Researcher: The target is a bacteriocin immunity protein from a hydrothermal vent metagenome.

Target sequence: MPTKESVEYEWETLIQRLRNREATTQELQETLALLLKYHAKVPKKLDEKYAELFLLLCNHPNTNKKLIIDFDKALERKNPDSVKAINKALMQGLNARG

Starting antibody Fv, with heavy (HC) and light (LC) chains each numbered sequentially: VH: QVQLVQSGAEVKKPGSSVKVSCKASGYTIEFHFIHWVRQAPGQGLEWIGYILPIMGKTEYNQKFKDKATITADESTNTAYMELSSLRSEDTAVYYCARIKDDSSYWGQGTLVTVSS VL: DIQMTQSPSTLSASVGDRVTITCSASSSISNVHWYQQKPGKAPKLLIYTTSNLQSGVPARFSGSGSGTEFTLTISSLQPDDFATYYCHQKINMISTFGQGTKVEVK

A model of the two together, with the target as the first chain:
Amino acid sequence: MPTKESVEYEWETLIQRLRNREATTQELQETLALLLKYHAKVPKKLDEKYAELFLLLCNHPNTNKKLIIDFDKALERKNPDSVKAINKALMQGLNARG
Amino acid sequence: QVQLVQSGAEVKKPGSSVKVSCKASGYTIEFHFIHWVRQAPGQGLEWIGYILPIMGKTEYNQKFKDKATITADESTNTAYMELSSLRSEDTAVYYCARIKDDSSYWGQGTLVTVSS
Amino acid sequence: DIQMTQSPSTLSASVGDRVTITCSASSSISNVHWYQQKPGKAPKLLIYTTSNLQSGVPARFSGSGSGTEFTLTISSLQPDDFATYYCHQKINMISTFGQGTKVEVK
């Protein structure tokens, strides 16, 4: 059975933190660190949930270059077979940025 | 609000090079694709390539791969395109543009004339 | 590489005419965008994603199509509509323009 801490680290809980438009840059950084710790496995082909992750990260009001690039590089290091898919998701997220 | 302002017209001799600038205002270029498009006199639009500054990523139309070099300077919010080994057929208006699916913003164009 | 071919290359028309411009892609694509360009000016986006009018574009402009065949229609040509029109597609941020269609006074 999931504990309160286990539920706190579930994918949907962390994604909701990224959907919060008022999240601070520090809160984004913390959420990204948890995503890297608990949800770092990326399929070789683009996964829609990771495409949504990059969309949210790239379009958040309090995001910045360091958050985006550090997360991308860390995710690529954990997924050497999925670098192409990760780069595609990042470029799609940046293309949607207004 | 979004505006792209390009450097002025250039007259160049064959074999020389030229660097066209594209200064953005109303947004930060770092996160956005900046495209370069040329239009020779009386001709249509030809896509040259893009830069995505945050990734340091460029892509080029194969036709221009050995002709054009696209760069960006985030500190001045300015993109650049350098054309090398100029020939008379490189005479054209060169545009920078921020092209998205539902919006586009274009610079005013820079005429580059190559004549002996 | 996707090639975009417009038809016709030049079109002579009068105010009030219905004008149709065709854009054919060398292979199936999802969407086409349409630009208007007047002499000495940068291109202006008219229609995005095949059928959506850009803000400020008159309702006499419409777009349709799918697969390899796309059209731009001006239902009743106005004096301001004499210009060159380009179809445009973008796949993985790589752009291709049609060769253009010049709409000129008959």
């Amino acid at each position: 059975m999931p504990t309160k801490e286990s539920v706190e680290y579930e994918w949907e809980t962390l994604i909701q933190r990224l959907r919060n438009r008022e999240a601070t840059t520090q809160e984004l950084q913390e959420t990204l660190a948890l995503l890297l710790k608990y949800h770092a496995k990326v399929p070789k082909k683009l996964d829609e949930k990771y495409a949504e992750l990059f969309l949210l990260l790239c379009n958040h009001p309090n995001t910045n270059k360091k958050l985006i690039i550090d997360f991308d590089k860390a995710l690529e290091r954990k997924n050497p077979d999925s670098v192409k898919a990760i780069n595609k998701a990042l470029m799609q997220g940046l293309n949607a940025r207004g | 609000q979004v505006q792209l302002v390009q450097s002025g017209a250039e007259v160049k001799k064959p074999g020389s090079s030229v660097k066209v600038s594209c200064k953005a205002s109303g947004y930060t270029i770092e996160f956005h694709f900046i495209h370069w498009v040329r239009q020779a006199p009386g001709q249509g639009l030809e896509w040259i390539g893009y830069i995505l500054p945050i990734m340091g990523k460029t892509e080029y139309n194969q036709k221009f791969k050995d002709k054009a070099t696209i760069t960006a300077d985030e500190s001045t919010n300015t993109a650049y395109m350098e054309l090398s080994s100029l020939r008379s057929e490189d005479t054209a208006v060169y545009y920078c543009a921020r092209i998205k699916d539902d919006s586009s913003y274009w610079g005013q164009g820079t005429l580059v004339t190559v004549s002996s | 590489d996707i090639q975009m071919t417009q038809s016709p290359s030049t079109l002579s028309a009068s105010v009030g005419d219905r004008v149709t411009i065709t854009c054919s892609a060398s292979s199936s694509i999802s969407n086409v965008h349409w630009y208007q360009q007047k002499p000495g000016k940068a291109p202006k986006l008219l229609i995005y994603t095949t059928s959506n009018l850009q803000s400020g574009v008159p309702a006499r402009f419409s777009g349709s199509g799918s697969g390899t065949e796309f059209t731009l229609t001006i239902s009743s040509l106005q004096p301001d509509d004499f210009a060159t029109y380009y179809c445009h597609q973008k796949i993985n941020m790589i752009s291709t323009f049609g060769q253009g269609t010049k709409v000129e006074v008959k």

Modeller: All structures and binding outcomes here are computed predictions, with no laboratory measurement behind them.

Researcher: The first step changes HC lysine 100 to threonine and LC methionine 93 to phenylalanine. What happens?

Modeller: The lysine hydrogen-bonds to the backbone of target Asn95 and Arg97, and the methionine rests against Asn95. The pair is predicted to be highly beneficial and gives the new working design. HC Thr100 only grazes the target, but LC Phe93 covers target Met91, Gln92 and Asn95, and HC Asp101 gains a hydrogen bond to that asparagine. Broader packing may help, though neither edit is isolated.

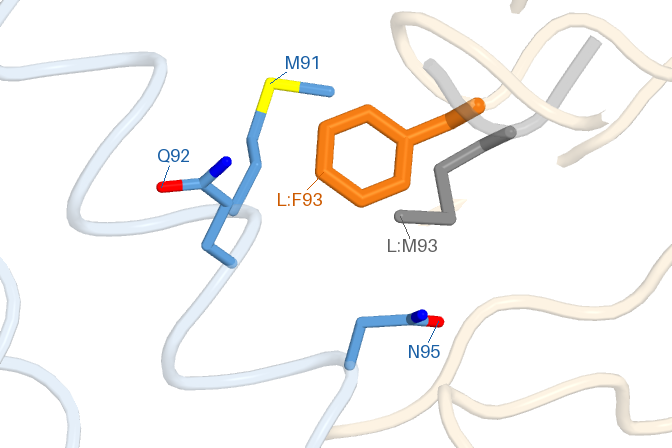
LC methionine 93 to phenylalanine beside target Met91, Gln92 and Asn95, with the old side chain gray, the new orange and the target blue. In every panel, a dashed line is a polar contact in that particular model; only those that persist from model to model count as bonds in the text.

Researcher: What about HC glutamate 30 to aspartate with HC phenylalanine 31 to serine?

Modeller: The glutamate forms a salt bridge with target Lys65, and the phenylalanine touches target Asn64, Lys65, Ile68, Leu94 and Arg97. This variant is expected to be a weaker binder. Both shorter side chains hardly reach the target, and a new bridge from HC Glu74 to target Lys65 apparently cannot compensate.

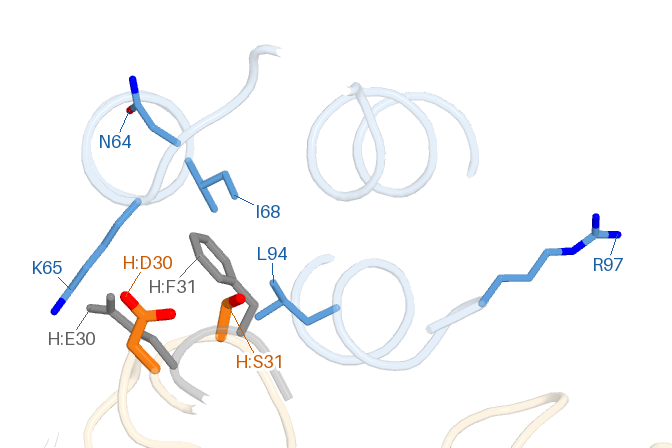
HC glutamate 30 to aspartate and phenylalanine 31 to serine, near target Lys65, Ile68 and Leu94.

Researcher: And HC phenylalanine 31 to tyrosine with HC isoleucine 54 to tyrosine?

Modeller: Both original residues contact target Lys65, Ile68 and Leu94, and the isoleucine also meets Ile69. The step is predicted to be strongly deleterious. HC Tyr31 hydrogen-bonds to the target's Lys65 backbone and HC Tyr54 to its Asp72, but neither covers Ile68. Bulky rings with polar tips probably fit this hydrophobic patch poorly.

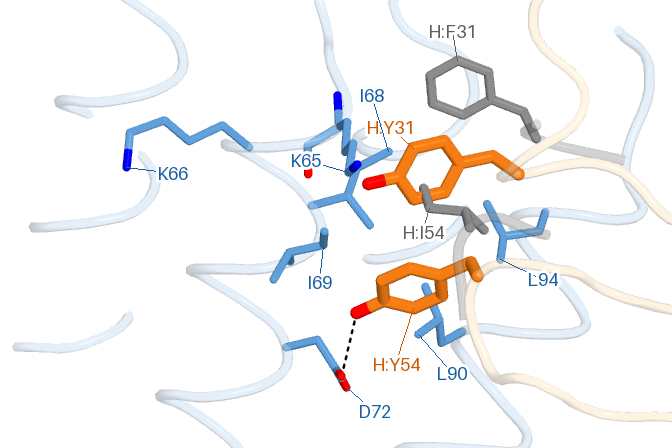
HC phenylalanine 31 to tyrosine and isoleucine 54 to tyrosine, near target Lys65, Ile68 and Asp72.

Researcher: How does HC methionine 55 to lysine fare?

Modeller: The methionine lies against target Leu90, Met91 and Leu94. The edit is predicted to be deleterious. Lysine keeps the Leu90 contact, forms a salt bridge with target Asp72 and hydrogen-bonds to Asn87. Here those polar gains seem not to repay the lost hydrophobic packing.

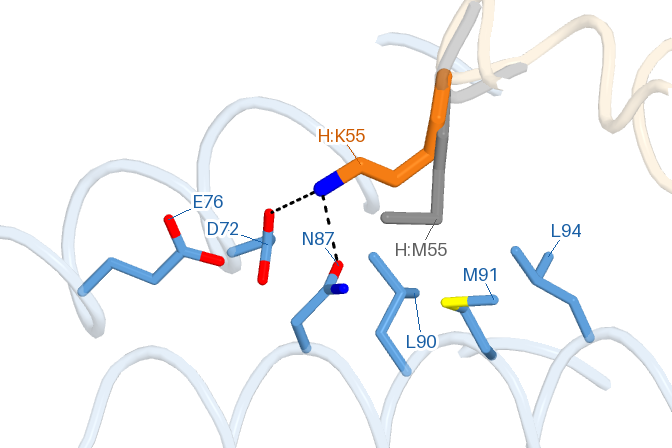
HC methionine 55 to lysine, with target Asp72, Asn87, Leu90, Met91 and Leu94.

Researcher: What follows from HC isoleucine 54 to aspartate with LC phenylalanine 93 to leucine?

Modeller: The isoleucine sits on the target's Ile68, Ile69 and Leu94 patch, while the phenylalanine spans its Met91, Gln92 and Asn95. A much weaker binder is expected. The antibody shifts, HC Asp54 pairs with target Arg97, and LC Leu93 misses target Gln92. A charge probably suits the hydrophobic patch badly, though either edit could contribute.

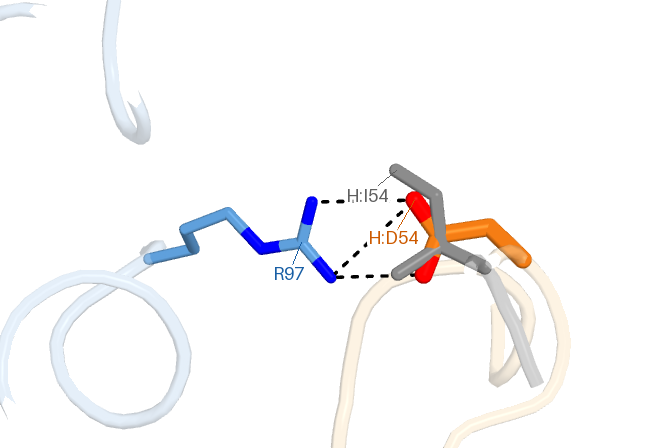
HC isoleucine 54 to aspartate near target Arg97, with the old binder laid onto the new pose.

Researcher: Suppose the edits are HC tyrosine 50 to aspartate and HC threonine 100 to valine?

Modeller: The tyrosine just brushes target Met91, as the threonine does Asn95 and Arg97. Together the edits are predicted to be severely deleterious. No reliable binding arrangement emerges, so contacts cannot explain it. The tyrosine might support the surrounding loops.

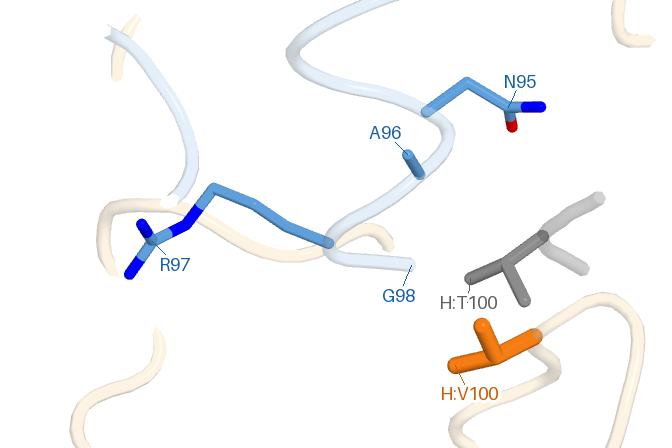
HC threonine 100 to valine, with target Asn95, Ala96, Arg97 and Gly98.

Researcher: What if HC isoleucine 54 to tyrosine accompanies LC phenylalanine 93 to leucine?

Modeller: The original residues cover the target patches around Ile68 and Gln92, respectively. This design is expected to be a far weaker binder. The tyrosine reaches target Ile69, Leu90 and Asp72 but leaves Ile68 and Leu94, and the leucine loses Gln92. Poorer fit at either site could be responsible.

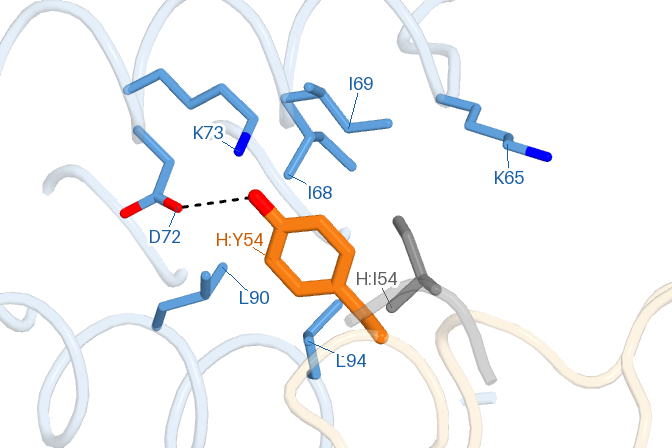
HC isoleucine 54 to tyrosine among target Ile68, Ile69, Asp72, Leu90 and Leu94.

Researcher: And HC phenylalanine 31 to leucine with HC methionine 55 to lysine?

Modeller: The phenylalanine touches target Asn64, Lys65, Ile68, Leu94 and Arg97, and the methionine touches Leu90, Met91 and Leu94. The combination is predicted to be beneficial, and both edits enter the working design. HC Leu31 retains the ring's partners except Asn64. HC Lys55 bridges to target Glu76 as well as Asp72, and HC Glu74 replaces HC Glu30 in the bridge to target Lys65. Since the lysine alone is unfavorable, the smaller leucine may let the interface settle in a way that suits it.

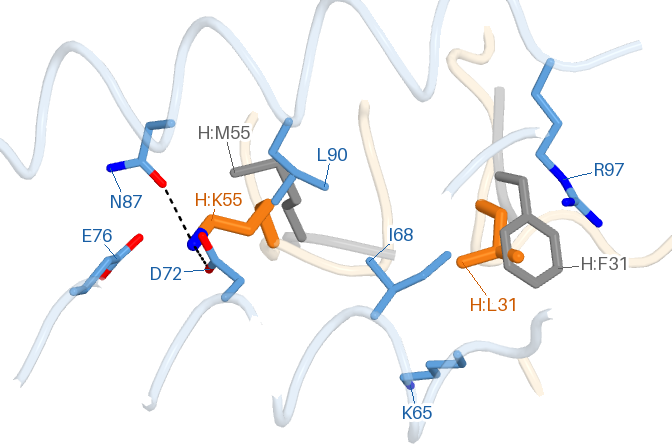
HC phenylalanine 31 to leucine and methionine 55 to lysine, with target Ile68, Asp72 and Glu76.

Researcher: What comes of HC glutamate 30 to lysine with LC asparagine 92 to serine?

Modeller: The glutamate leans on target Lys65, and the asparagine skims target Lys88. The step is predicted to be highly deleterious. HC Lys30 still meets that Lys65, LC Ser92 has no lasting contact, and nearby HC contacts loosen. Repulsion between the lysines is plausible but not isolated.

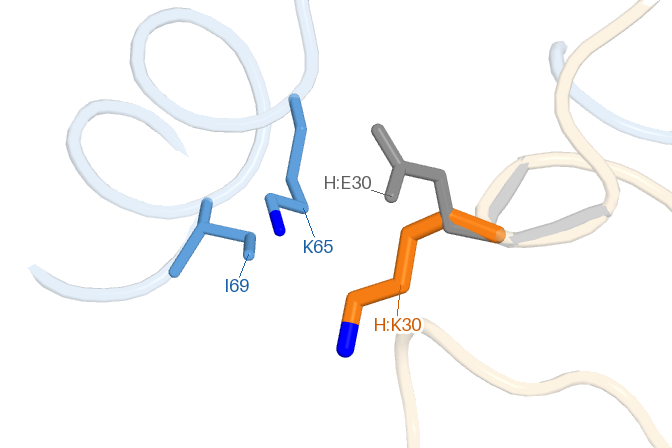
HC glutamate 30 to lysine, beside target Lys65 and Ile69.

Researcher: And HC glutamate 30 to serine alone?

Modeller: Again the glutamate starts against target Lys65. This edit is predicted to be neutral, so the working design keeps glutamate. Serine scarcely reaches the lysine, suggesting the contact is dispensable when HC Glu74 supplies the salt bridge.

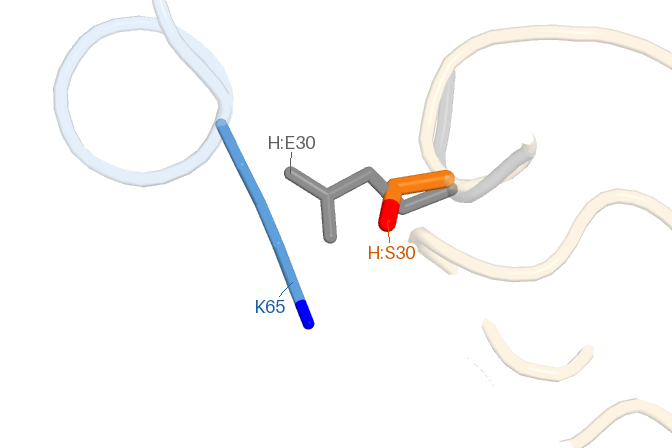
HC glutamate 30 to serine, beside target Lys65.

Researcher: How about HC isoleucine 34 to threonine with LC asparagine 92 to aspartate?

Modeller: The isoleucine has no persistent target contact, and the asparagine only grazes target Lys88. The result is expected to be a weaker binder. Neither replacement engages the target, and HC Leu31 loses target Ile68 and Leu94. The effect looks indirect, perhaps through altered loop support.

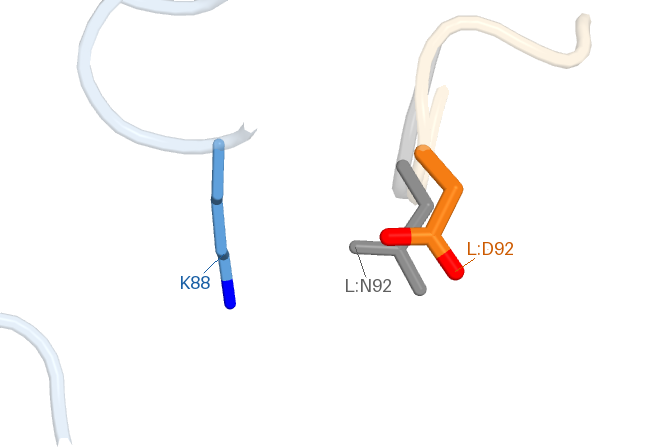
LC asparagine 92 to aspartate, near target Lys88.

Researcher: What do HC glutamate 30 to tryptophan and HC phenylalanine 33 to proline do?

Modeller: The glutamate contacts target Lys65, and the phenylalanine lies on target Met91 and Asn95. The pair is predicted to be strongly deleterious, and the antibody cannot be placed with confidence. Proline might distort the loop, or tryptophan crowd it.

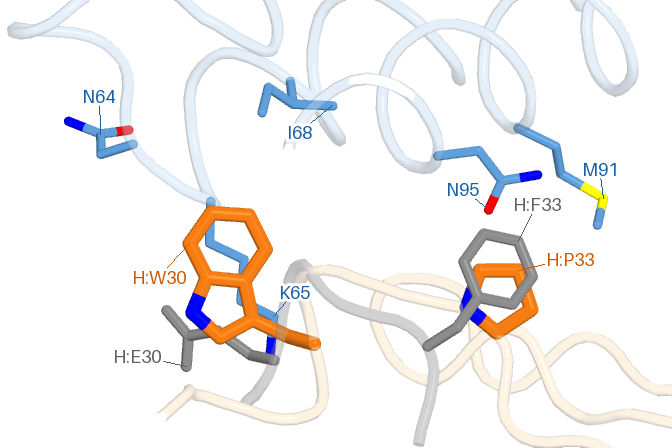
HC glutamate 30 to tryptophan and phenylalanine 33 to proline, with target Lys65, Met91 and Asn95.

Researcher: And HC isoleucine 99 to proline with LC phenylalanine 93 to leucine?

Modeller: The isoleucine lightly touches target Asn95, which the phenylalanine covers along with Met91 and Gln92. A much weaker binder is expected. Proline keeps the faint contact, leucine misses Gln92, and HC Asp101 loses its backbone hydrogen bond to target Asn95. Both reduced packing and a reshaped loop may matter.

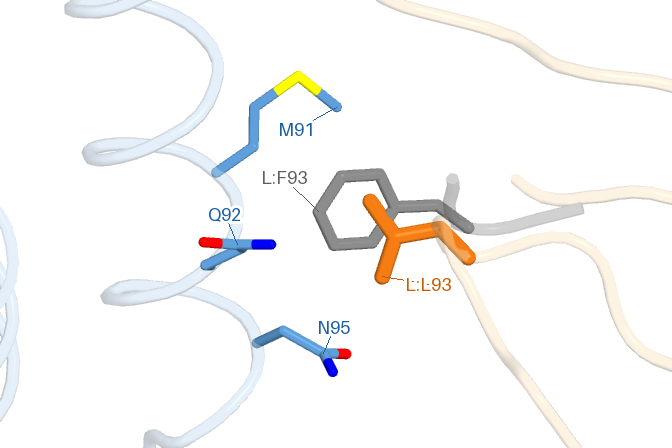
LC phenylalanine 93 to leucine, against target Met91, Gln92 and Asn95.

Researcher: What about HC tyrosine 50 to alanine with LC phenylalanine 93 to valine?

Modeller: The tyrosine brushes target Met91, and the phenylalanine spans Met91, Gln92 and Asn95. This step is predicted to be severely deleterious. There is no dependable model of the complex, but removing both rings could leave a hollow facing the target helix.

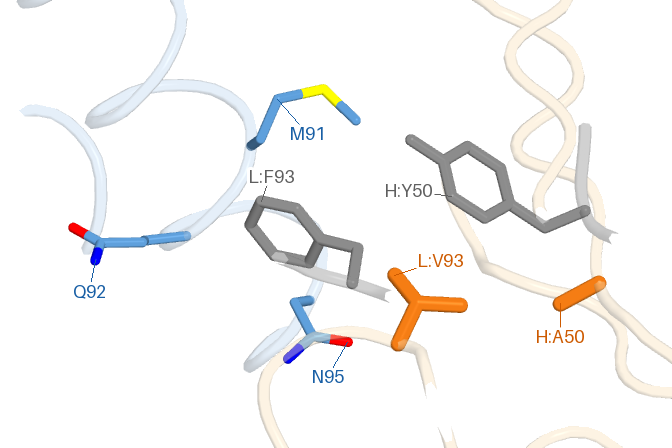
HC tyrosine 50 to alanine and LC phenylalanine 93 to valine, with target Met91, Gln92 and Asn95.

Researcher: How do HC phenylalanine 33 to histidine and HC lysine 55 to asparagine fare?

Modeller: The phenylalanine meets target Met91 and Asn95, while the lysine engages target Asp72, Glu76, Asn87 and Leu90. The variant is expected to be a far weaker binder. Its placement is uncertain, so blaming a more polar ring or the missing charge is conjecture.

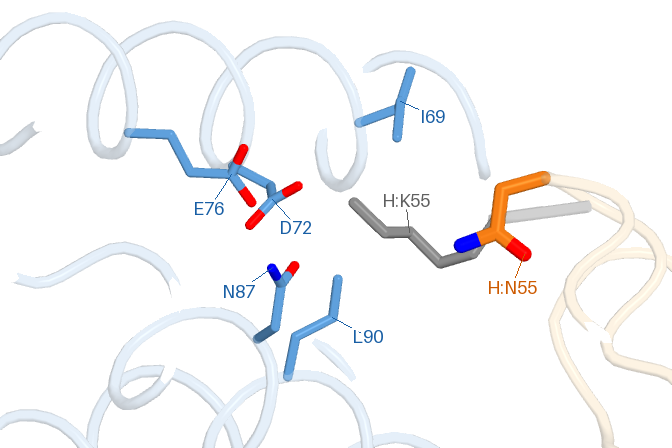
HC lysine 55 to asparagine near target Asp72, Glu76 and Asn87, with the variant laid onto the earlier pose.

Researcher: And HC phenylalanine 33 to arginine with HC aspartate 101 to alanine?

Modeller: The phenylalanine rests on target Met91 and Asn95, and the aspartate hydrogen-bonds to that asparagine. The edits are predicted to be deleterious. The antibody moves, arginine bonds to target Asn95 and the Gly98 backbone, and alanine holds no stable contact. The new bonds probably fail to offset the lost interactions, including some packing at target Leu94.

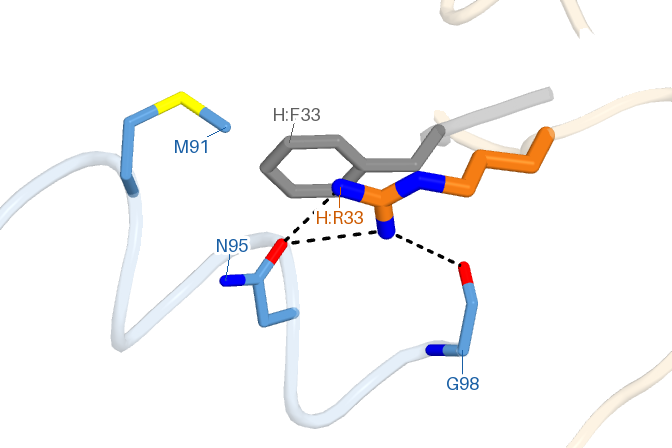
HC phenylalanine 33 to arginine, with target Met91, Asn95 and Gly98.

Researcher: What happens with HC histidine 32 to tyrosine?

Modeller: The histidine lies against target Arg97 and hydrogen-bonds to the Gly98 backbone. The variant is expected to be a stronger binder and becomes the working design. Tyrosine makes the same contacts, so they do not explain the gain. Its larger ring may fit the arginine more closely.

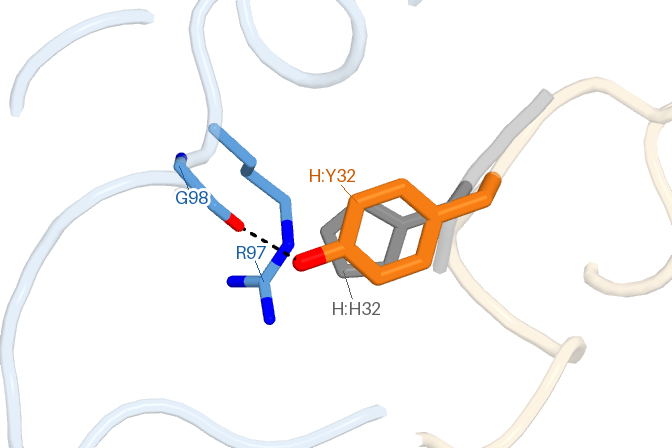
HC histidine 32 to tyrosine, beside target Arg97 and Gly98.

Researcher: Which design is best overall?

Modeller: It combines HC Leu31, Tyr32, Lys55 and Thr100 with LC Phe93. Its interface is confidently modelled, and it is expected to be a much stronger binder than the starting antibody.

Its sequence: VH: QVQLVQSGAEVKKPGSSVKVSCKASGYTIELYFIHWVRQAPGQGLEWIGYILPIKGKTEYNQKFKDKATITADESTNTAYMELSSLRSEDTAVYYCARITDDSSYWGQGTLVTVSS VL: DIQMTQSPSTLSASVGDRVTITCSASSSISNVHWYQQKPGKAPKLLIYTTSNLQSGVPARFSGSGSGTEFTLTISSLQPDDFATYYCHQKINFISTFGQGTKVEVK

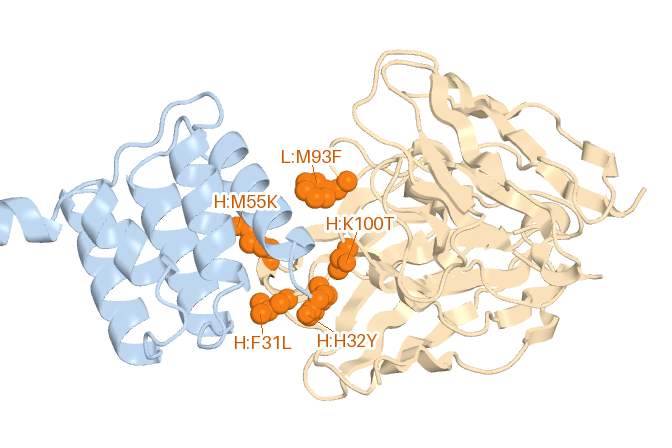
The whole final complex, with the target pale blue, the binder pale orange and side chains that differ from the start as orange spheres.

Researcher: So what does this target want from a binder?

Modeller: The predictions favor aliphatic side chains at HC 31 and 54 against the target's Ile68 patch, and aromatic rings at HC 33 and LC 93 over its Met91 and Asn95. They favor tyrosine at HC 32 beside target Arg97, and keeping HC Asp101 at target Asn95. Lysine at HC 55 suits target Asp72 and Glu76, but its benefit appears only alongside HC Leu31. HC 30 can be glutamate or serine.

They disfavor tyrosine or aspartate at HC 54, smaller residues at HC 50 or LC 93, proline at HC 33 or 99, and positive charge facing target Lys65. These warnings all come from paired edits, so each residue's share is uncertain. Overall, the predictions favor preserving hydrophobic packing on the target helices and adding polar bonds around it.